Fitting a nanobody to a nuclear transport factor 2 family protein

How do you grip a surface where oily side chains sit right beside charged ones? Burying the oily ones is favorable, but taking water away from a charge has a cost unless something else pairs with it. That is the problem posed by our target, a nuclear transport factor 2 family protein from Actinomycetota.

The target sequence is MTTITTAAPDVSSLVQGIEGRDGRAVAAWYAPDATLTVVDRNHPPSQPQVFTGTAQIAALLTDVCSREMTHEVRDLVVTPDRLAFTEHCTYADGTKVLCGTVATLSHGLITQQTALQVWDE

The starting nanobody is QVQLQESGGGLVQAGGSLRLSCAASGSLSSFMRMGWYRQAPGKEREFVAAILRRGSTNYADSVKGRFTISRDNAKNTVYLQMNSLKPEDTAVYYCAVIDGLYSRGEYWGQGTQVTVSS

Residues are numbered sequentially along each chain, without an antibody numbering scheme. All the structures and outcomes here are computed predictions, and none has been tested experimentally.

At the start, the binder's CDR3 loop sets Leu101 and Tyr102 against a largely hydrophobic part of the target, while CDR1 and CDR2 make salt bridges to target Asp93 and Glu121. Each mutant is built on the best design so far, the parent, and compared with it. Swaps are always in the binder.

We begin with G100Y/L101V, in CDR3. The backbone of Gly100 hydrogen bonds to target Tyr91, and Leu101 rests against target Val64, Met69 and Cys89. The pair is predicted to weaken binding. No reliable pose emerges, so we can only suppose that tyrosine crowds the loop or that valine is too short.

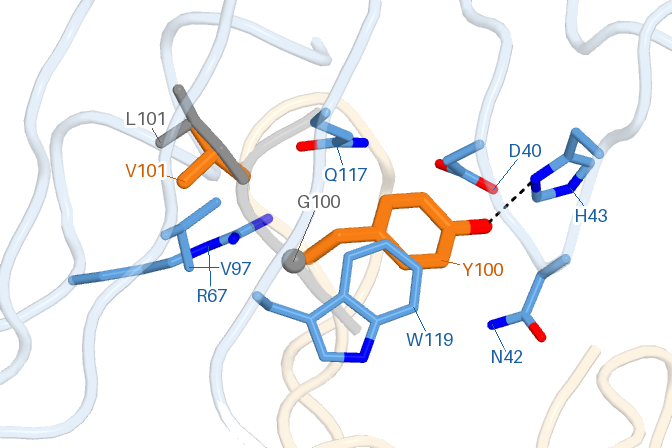
L101V and G100Y near target Asn42, Arg67, Val97 and Trp119, with old side chains gray, new ones orange and target residues blue. Here and below, any dashes link polar atoms that lie close in one sampled model; only those that persist from model to model count as bonds in the text.

Now take L52R/L101F. Leu52, in CDR2, touches target Thr95, and Leu101 sits as before. These swaps are predicted to strengthen binding, and the mutant becomes the parent. Arg52 hydrogen bonds to Thr95 and reaches the target's acidic tail, Asp120 and Glu121. Phe101 keeps the leucine's hydrophobic partners and adds target His71, Val97 and Cys99. Both a matching charge and a better filled pocket could contribute.

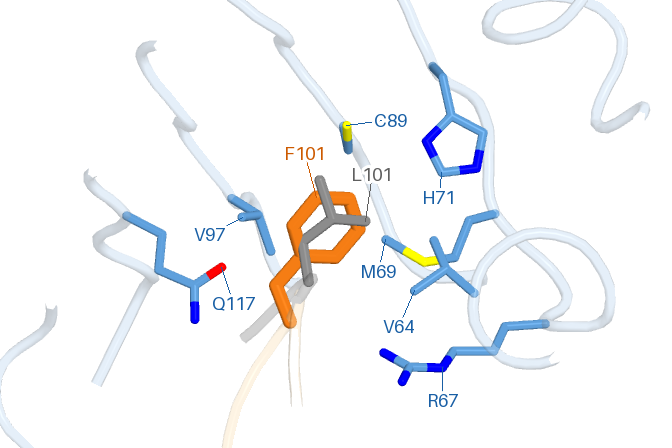
L101F among target Val64, Met69, His71, Cys89 and Val97.

In R54M/F101S, we replace that pocket phenylalanine along with Arg54, which forms a salt bridge from CDR2 to target Glu121. Predicted binding weakens sharply. The complex cannot be placed with confidence, but a small polar serine would plausibly leave the oily pocket empty.

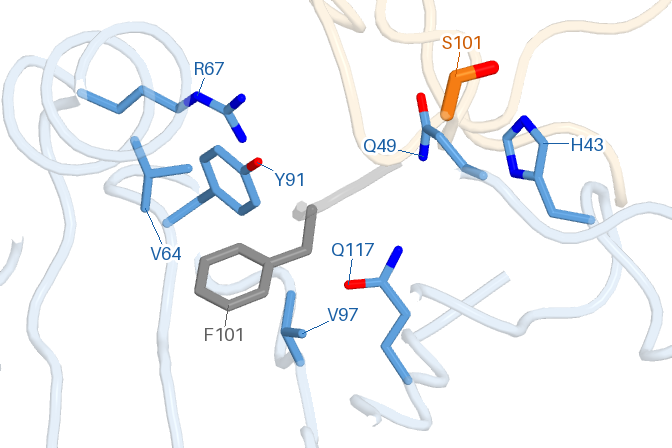
F101S, overlaid on the parent's pose, near target Val64, Arg67, Tyr91 and Val97.

R33S/R104G exchanges two arginines. Arg33, in CDR1, makes a salt bridge with target Asp93, and Arg104, in CDR3, leans on target Phe51. The prediction is much stronger binding, so this is our new parent. Ser33 hydrogen bonds to Asp93, the Gly104 backbone bonds to target Arg67, and binder Arg52 gains a salt bridge to Asp120. Perhaps shedding bulk lets the loops settle, though we cannot divide the credit between the swaps.

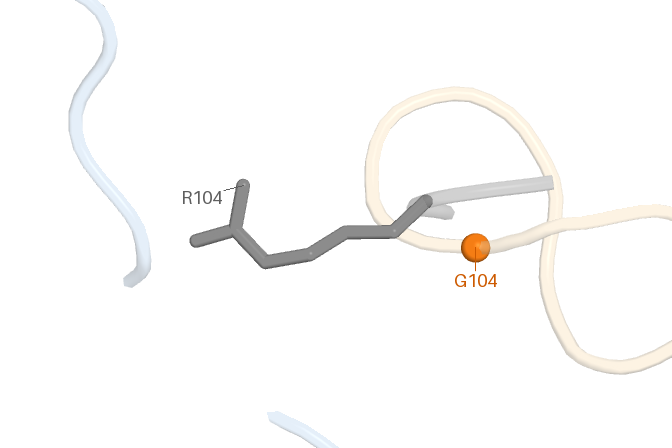
R104G, with the earlier binder overlaid on the new pose and no target residue near enough to draw.

Consider I98R/F101T, both in CDR3. Ile98 lies against target Tyr91, while Phe101 fills its pocket. This combination is predicted to weaken binding greatly. Arg98 keeps Tyr91 and adds a salt bridge to target Asp93, but Thr101 only grazes target Arg67 and Gln117. A new ion pair apparently cannot make up for the lost packing.

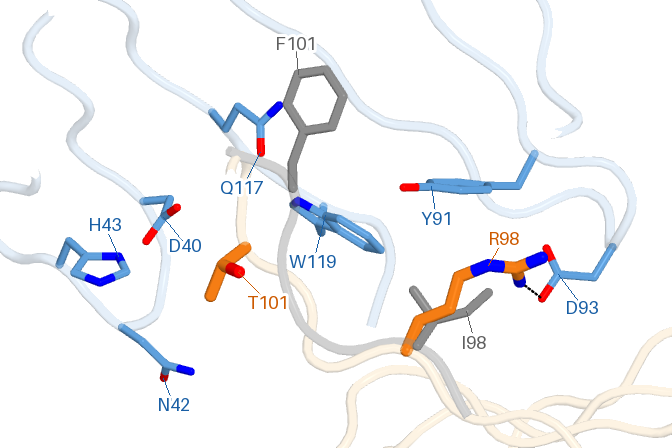
F101T and I98R near target Tyr91, Asp93, Gln117 and Trp119, with the earlier binder overlaid on the new pose.

With R54A/D99E/G105E, we change both CDR2 and CDR3. Arg54 holds target Glu121 by a salt bridge and a backbone hydrogen bond, Asp99 bonds to target Asn42, and Gly105 brushes target Arg67. Binding is predicted to strengthen, and all three swaps carry forward. Ala54 keeps the backbone bond to Glu121, and binder Gly55 adds another. Glu99 meets Asn42 through its backbone, while Glu105 still hardly touches Arg67. Salt bridges to the tail disappear, so backbone pairing may matter more there than charge.

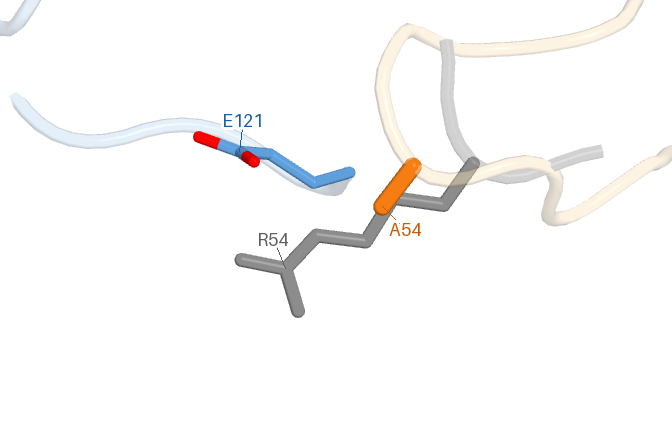
R54A beside target Glu121.

R52H/N58S concerns CDR2 alone. Arg52 bonds to target Thr95 and lies along Asp120 and Glu121, and Asn58 bonds to the backbone of target Asp93. Here the model predicts far weaker binding. Both hydrogen bonds survive, yet His52 no longer reaches Asp120, and binder Gly55 loses its bond to Glu121. A shorter, mostly neutral histidine may hold the acidic tail less well, although these changes seem modest for so large a drop.

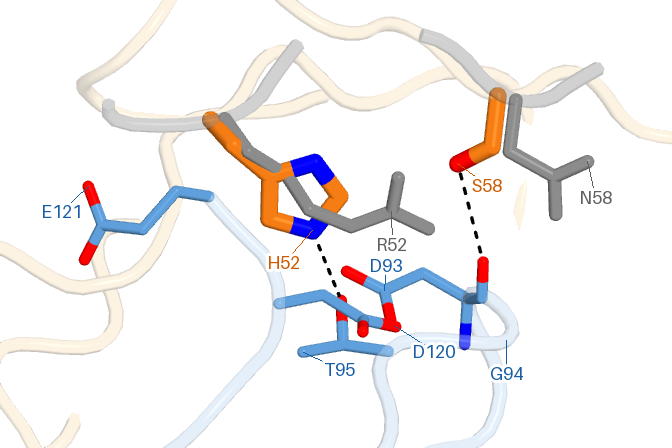
R52H and N58S near target Asp93, Thr95, Asp120 and Glu121.

What about A54T/S103R? Ala54 pairs with the backbone of target Glu121, and Ser103, in CDR3, hydrogen bonds to target Asp40 and Asn42. A large weakening of binding is predicted, with no dependable pose to inspect. Arginine may be too long for the serine's polar niche, and a branched threonine could also disturb the CDR2 turn.

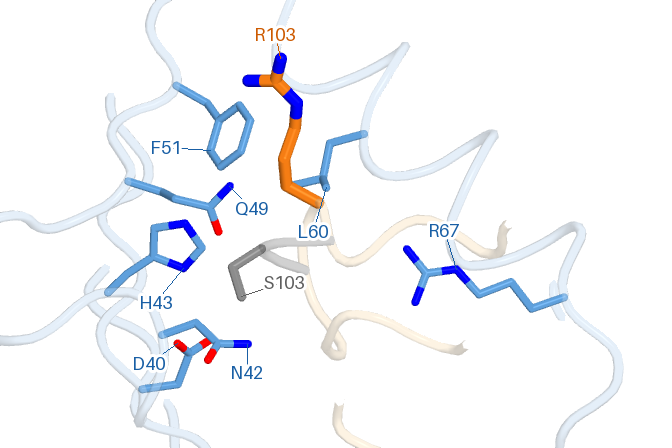
S103R near target Asp40, Asn42, His43 and Arg67.

I98V/F101W/S103V reshapes CDR3. In the parent, Ile98 touches target Tyr91, Ser103 bonds to Asp40 and Asn42, and Phe101's pocket now also includes target Tyr91 and Trp119. These swaps are predicted to weaken binding severely. Again the pose is uncertain. Tryptophan might overfill the pocket, and valine at 103 has no hydroxyl to offer its polar neighbors.

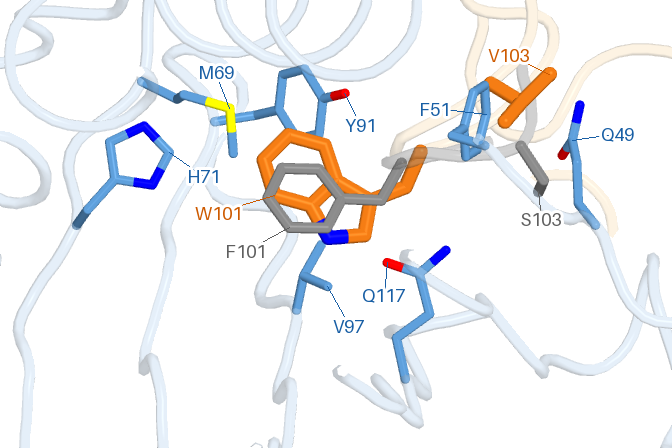
F101W and S103V near target Gln49, Met69, His71, Tyr91 and Val97.

Next is R53Y/E106V. Arg53, in CDR2, bonds to target Asn42 and lies against target Arg41, a like charge, while Glu106, in CDR3, rests on target Arg67. Predicted binding is essentially unchanged, and the parent stays. Tyr53 still touches Arg41, and Val106 still touches Arg67. Relief of the repulsion may offset the lost bond to Asn42, or these positions may simply be tolerant.

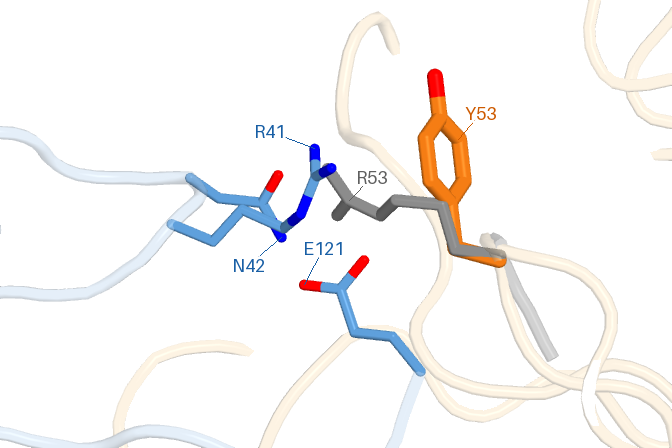
R53Y beside target Arg41, Asn42 and Glu121.

Y102N/E106V combines that same valine with a swap at Tyr102, which nestles among target Leu36, Val38, Leu60 and Val64 and bonds through its backbone to Gln117. Binding is expected to weaken dramatically. Asn102 makes only glancing contact with target Asp63 and Arg67, and Val106 has no stable partner. Since E106V was tolerated in the previous mutant, losing the buried ring is the likelier cause.

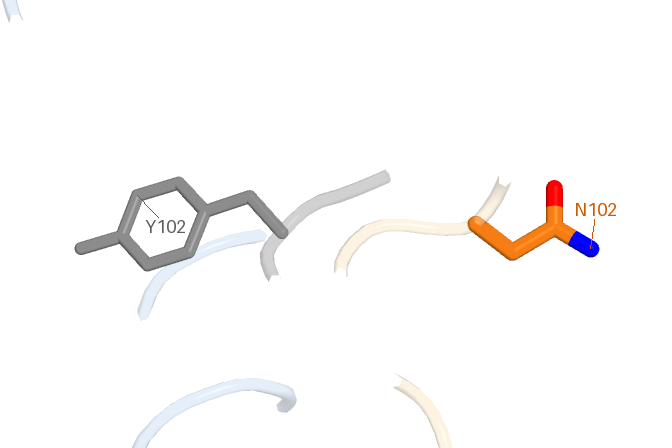
Y102N, with the earlier binder overlaid on the new pose and no target residue near enough to draw.

A54R/F101L restores two starting residues, replacing the alanine at target Glu121 and the phenylalanine in the pocket. The model predicts that this weakens binding. Arg54 keeps the backbone bond but forms no salt bridge, and binder Gly55 lets go of Glu121. Leu101 retains much of the pocket but misses target His71, Tyr91 and Trp119, suggesting a less complete fit.

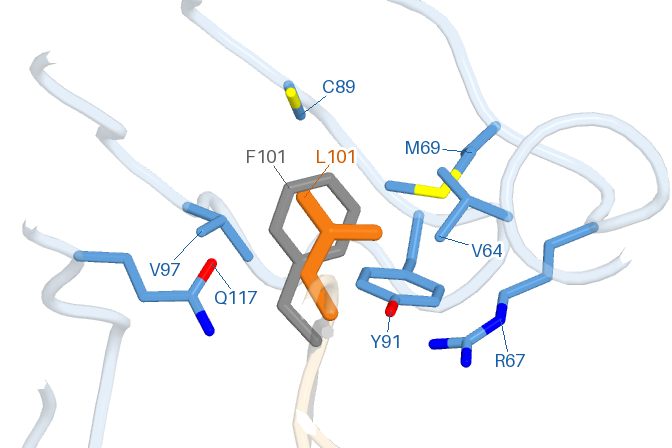
F101L among target Val64, Met69, Cys89, Tyr91 and Val97.

In M32S/Y102G, the CDR1 residue being replaced, Met32, covers target Tyr91, Thr95 and Trp119, while Tyr102 occupies the patch around target Val38 and Leu60. Predicted binding falls steeply. Ser32 hydrogen bonds to Trp119, and Gly102 offers just a backbone bond to target Arg67. Polar bonds seem a poor trade for that much hydrophobic contact.

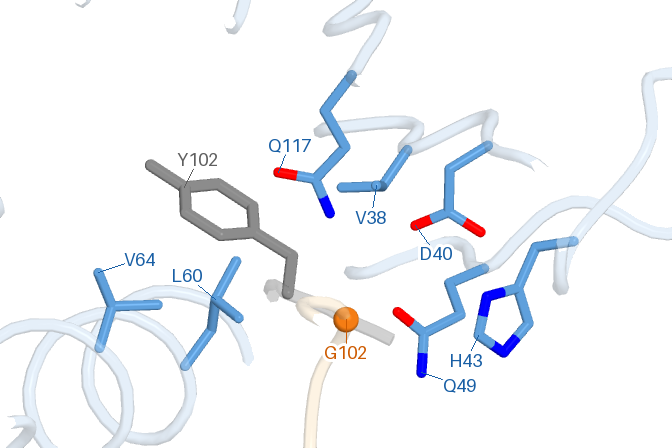
Y102G near target Val38, Leu60, Val64 and Gln117.

G100E/G104T gives side chains to two CDR3 glycines whose backbones bond to target Arg67. It is predicted to weaken binding substantially. Glu100 finds target Tyr91 and Trp119, and Thr104 finds target Gln49 and Phe51, but the pose shifts. Binder Met32 leaves Trp119, and binder Ser33 and Phe47 lose contacts with Asp93. The glycines probably allow a close approach that larger residues obstruct.

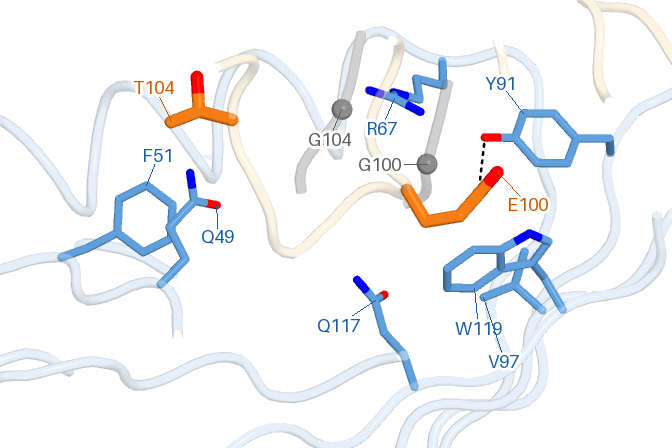
G100E and G104T near target Gln49, Phe51, Arg67, Tyr91 and Trp119.

R52K/F101M alters the arginine bonded to target Thr95 and the ring in the Met69 pocket. Weaker binding is the prediction. Lys52 still lies along the acidic tail but lacks the Thr95 hydrogen bond, and Met101 packs only against target Met69, Cys89 and Val97. Keeping the charge and the hydrophobicity appears insufficient when the shapes change.

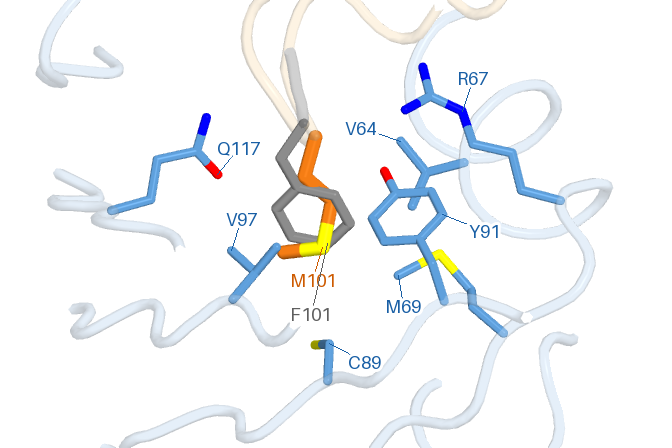
F101M among target Val64, Met69, Cys89, Tyr91 and Val97.

R52L/G100S/F101L revisits both sites, Arg52 at target Thr95 and Phe101 in the pocket, and includes Gly100, which bonds to target Arg67. Together they are predicted to weaken binding by a wide margin. Ser100 keeps that bond and touches target Trp119, but Leu52 cannot hydrogen bond to Thr95, and Leu101 again covers less of the pocket. Binder Gly55 and Ser56 also release Glu121, so several losses probably add up.

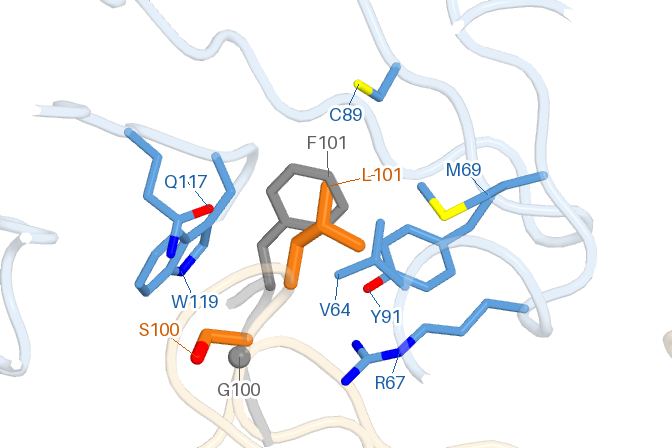
F101L and G100S near target Val64, Arg67, Met69, Tyr91 and Trp119.

A54P/F101P/E106S replaces Ala54 at target Glu121, Phe101 in the pocket and Glu106 on target Arg67. Modelled binding is very much weaker. Pro54 loses the backbone bond to Glu121, consistent with proline having no amide hydrogen. Pro101 no longer reaches target Val64, Met69 or Cys89, and Ser106 barely meets Asp63 and Arg67. Both the pocket and the tail appear to be held more loosely.

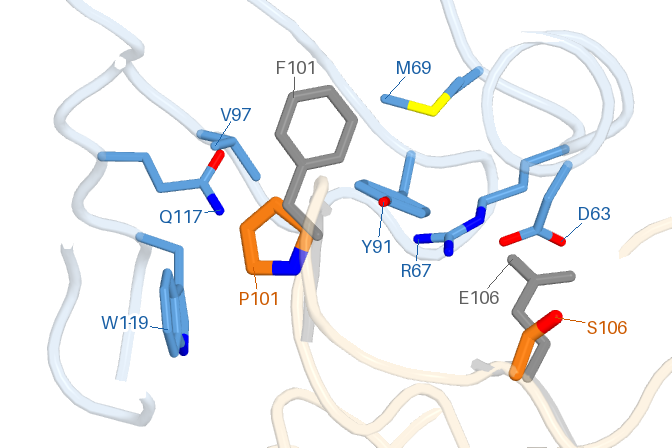
F101P and E106S near target Asp63, Arg67, Met69, Val97 and Trp119.

The best design overall is therefore the parent we reached with R54A/D99E/G105E. Relative to the start it carries R33S/L52R/R54A/D99E/L101F/R104G/G105E, has a confidently modelled interface, and is predicted to bind far more strongly.

Its sequence is QVQLQESGGGLVQAGGSLRLSCAASGSLSSFMSMGWYRQAPGKEREFVAAIRRAGSTNYADSVKGRFTISRDNAKNTVYLQMNSLKPEDTAVYYCAVIEGFYSGEEYWGQGTQVTVSS

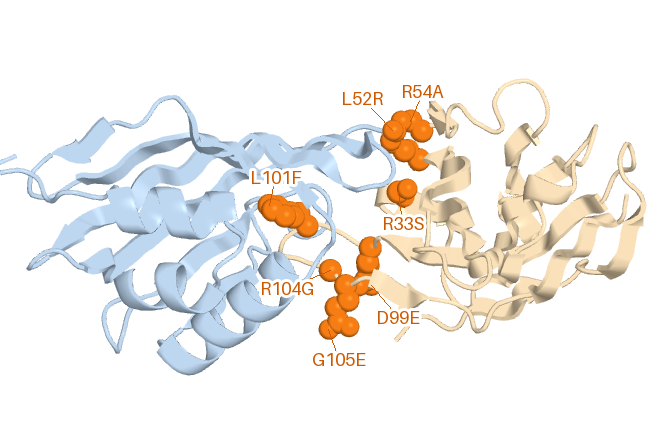
The final complex, with the target pale blue, the binder pale orange and side chains that differ from the start as orange spheres.

So what does this target want? Every mutant combines swaps, so preferences at single positions remain inferences. Above all, the predictions favor two neighboring aromatic residues in the binder's CDR3: phenylalanine at 101 for the pocket around target Met69, Cys89 and Val97, and tyrosine at 102 for the patch around Val38, Leu60 and Val64. They favor keeping the flanking residues small, with glycine at 100 and 104 and serine at 103, and retaining hydrophobic Met32 and Ile98 against target Tyr91.

Around that core, they favor serine at binder position 33 facing target Asp93, arginine at 52 for Thr95 and the acidic tail, and alanine at 54, where the backbone pairs with Glu121. Positions 53 and 106 look more forgiving. What they discourage is shrinking either aromatic residue or replacing it with a small polar one, enlarging 101 to tryptophan, crowding the glycines, and chasing a salt bridge at the expense of hydrophobic packing.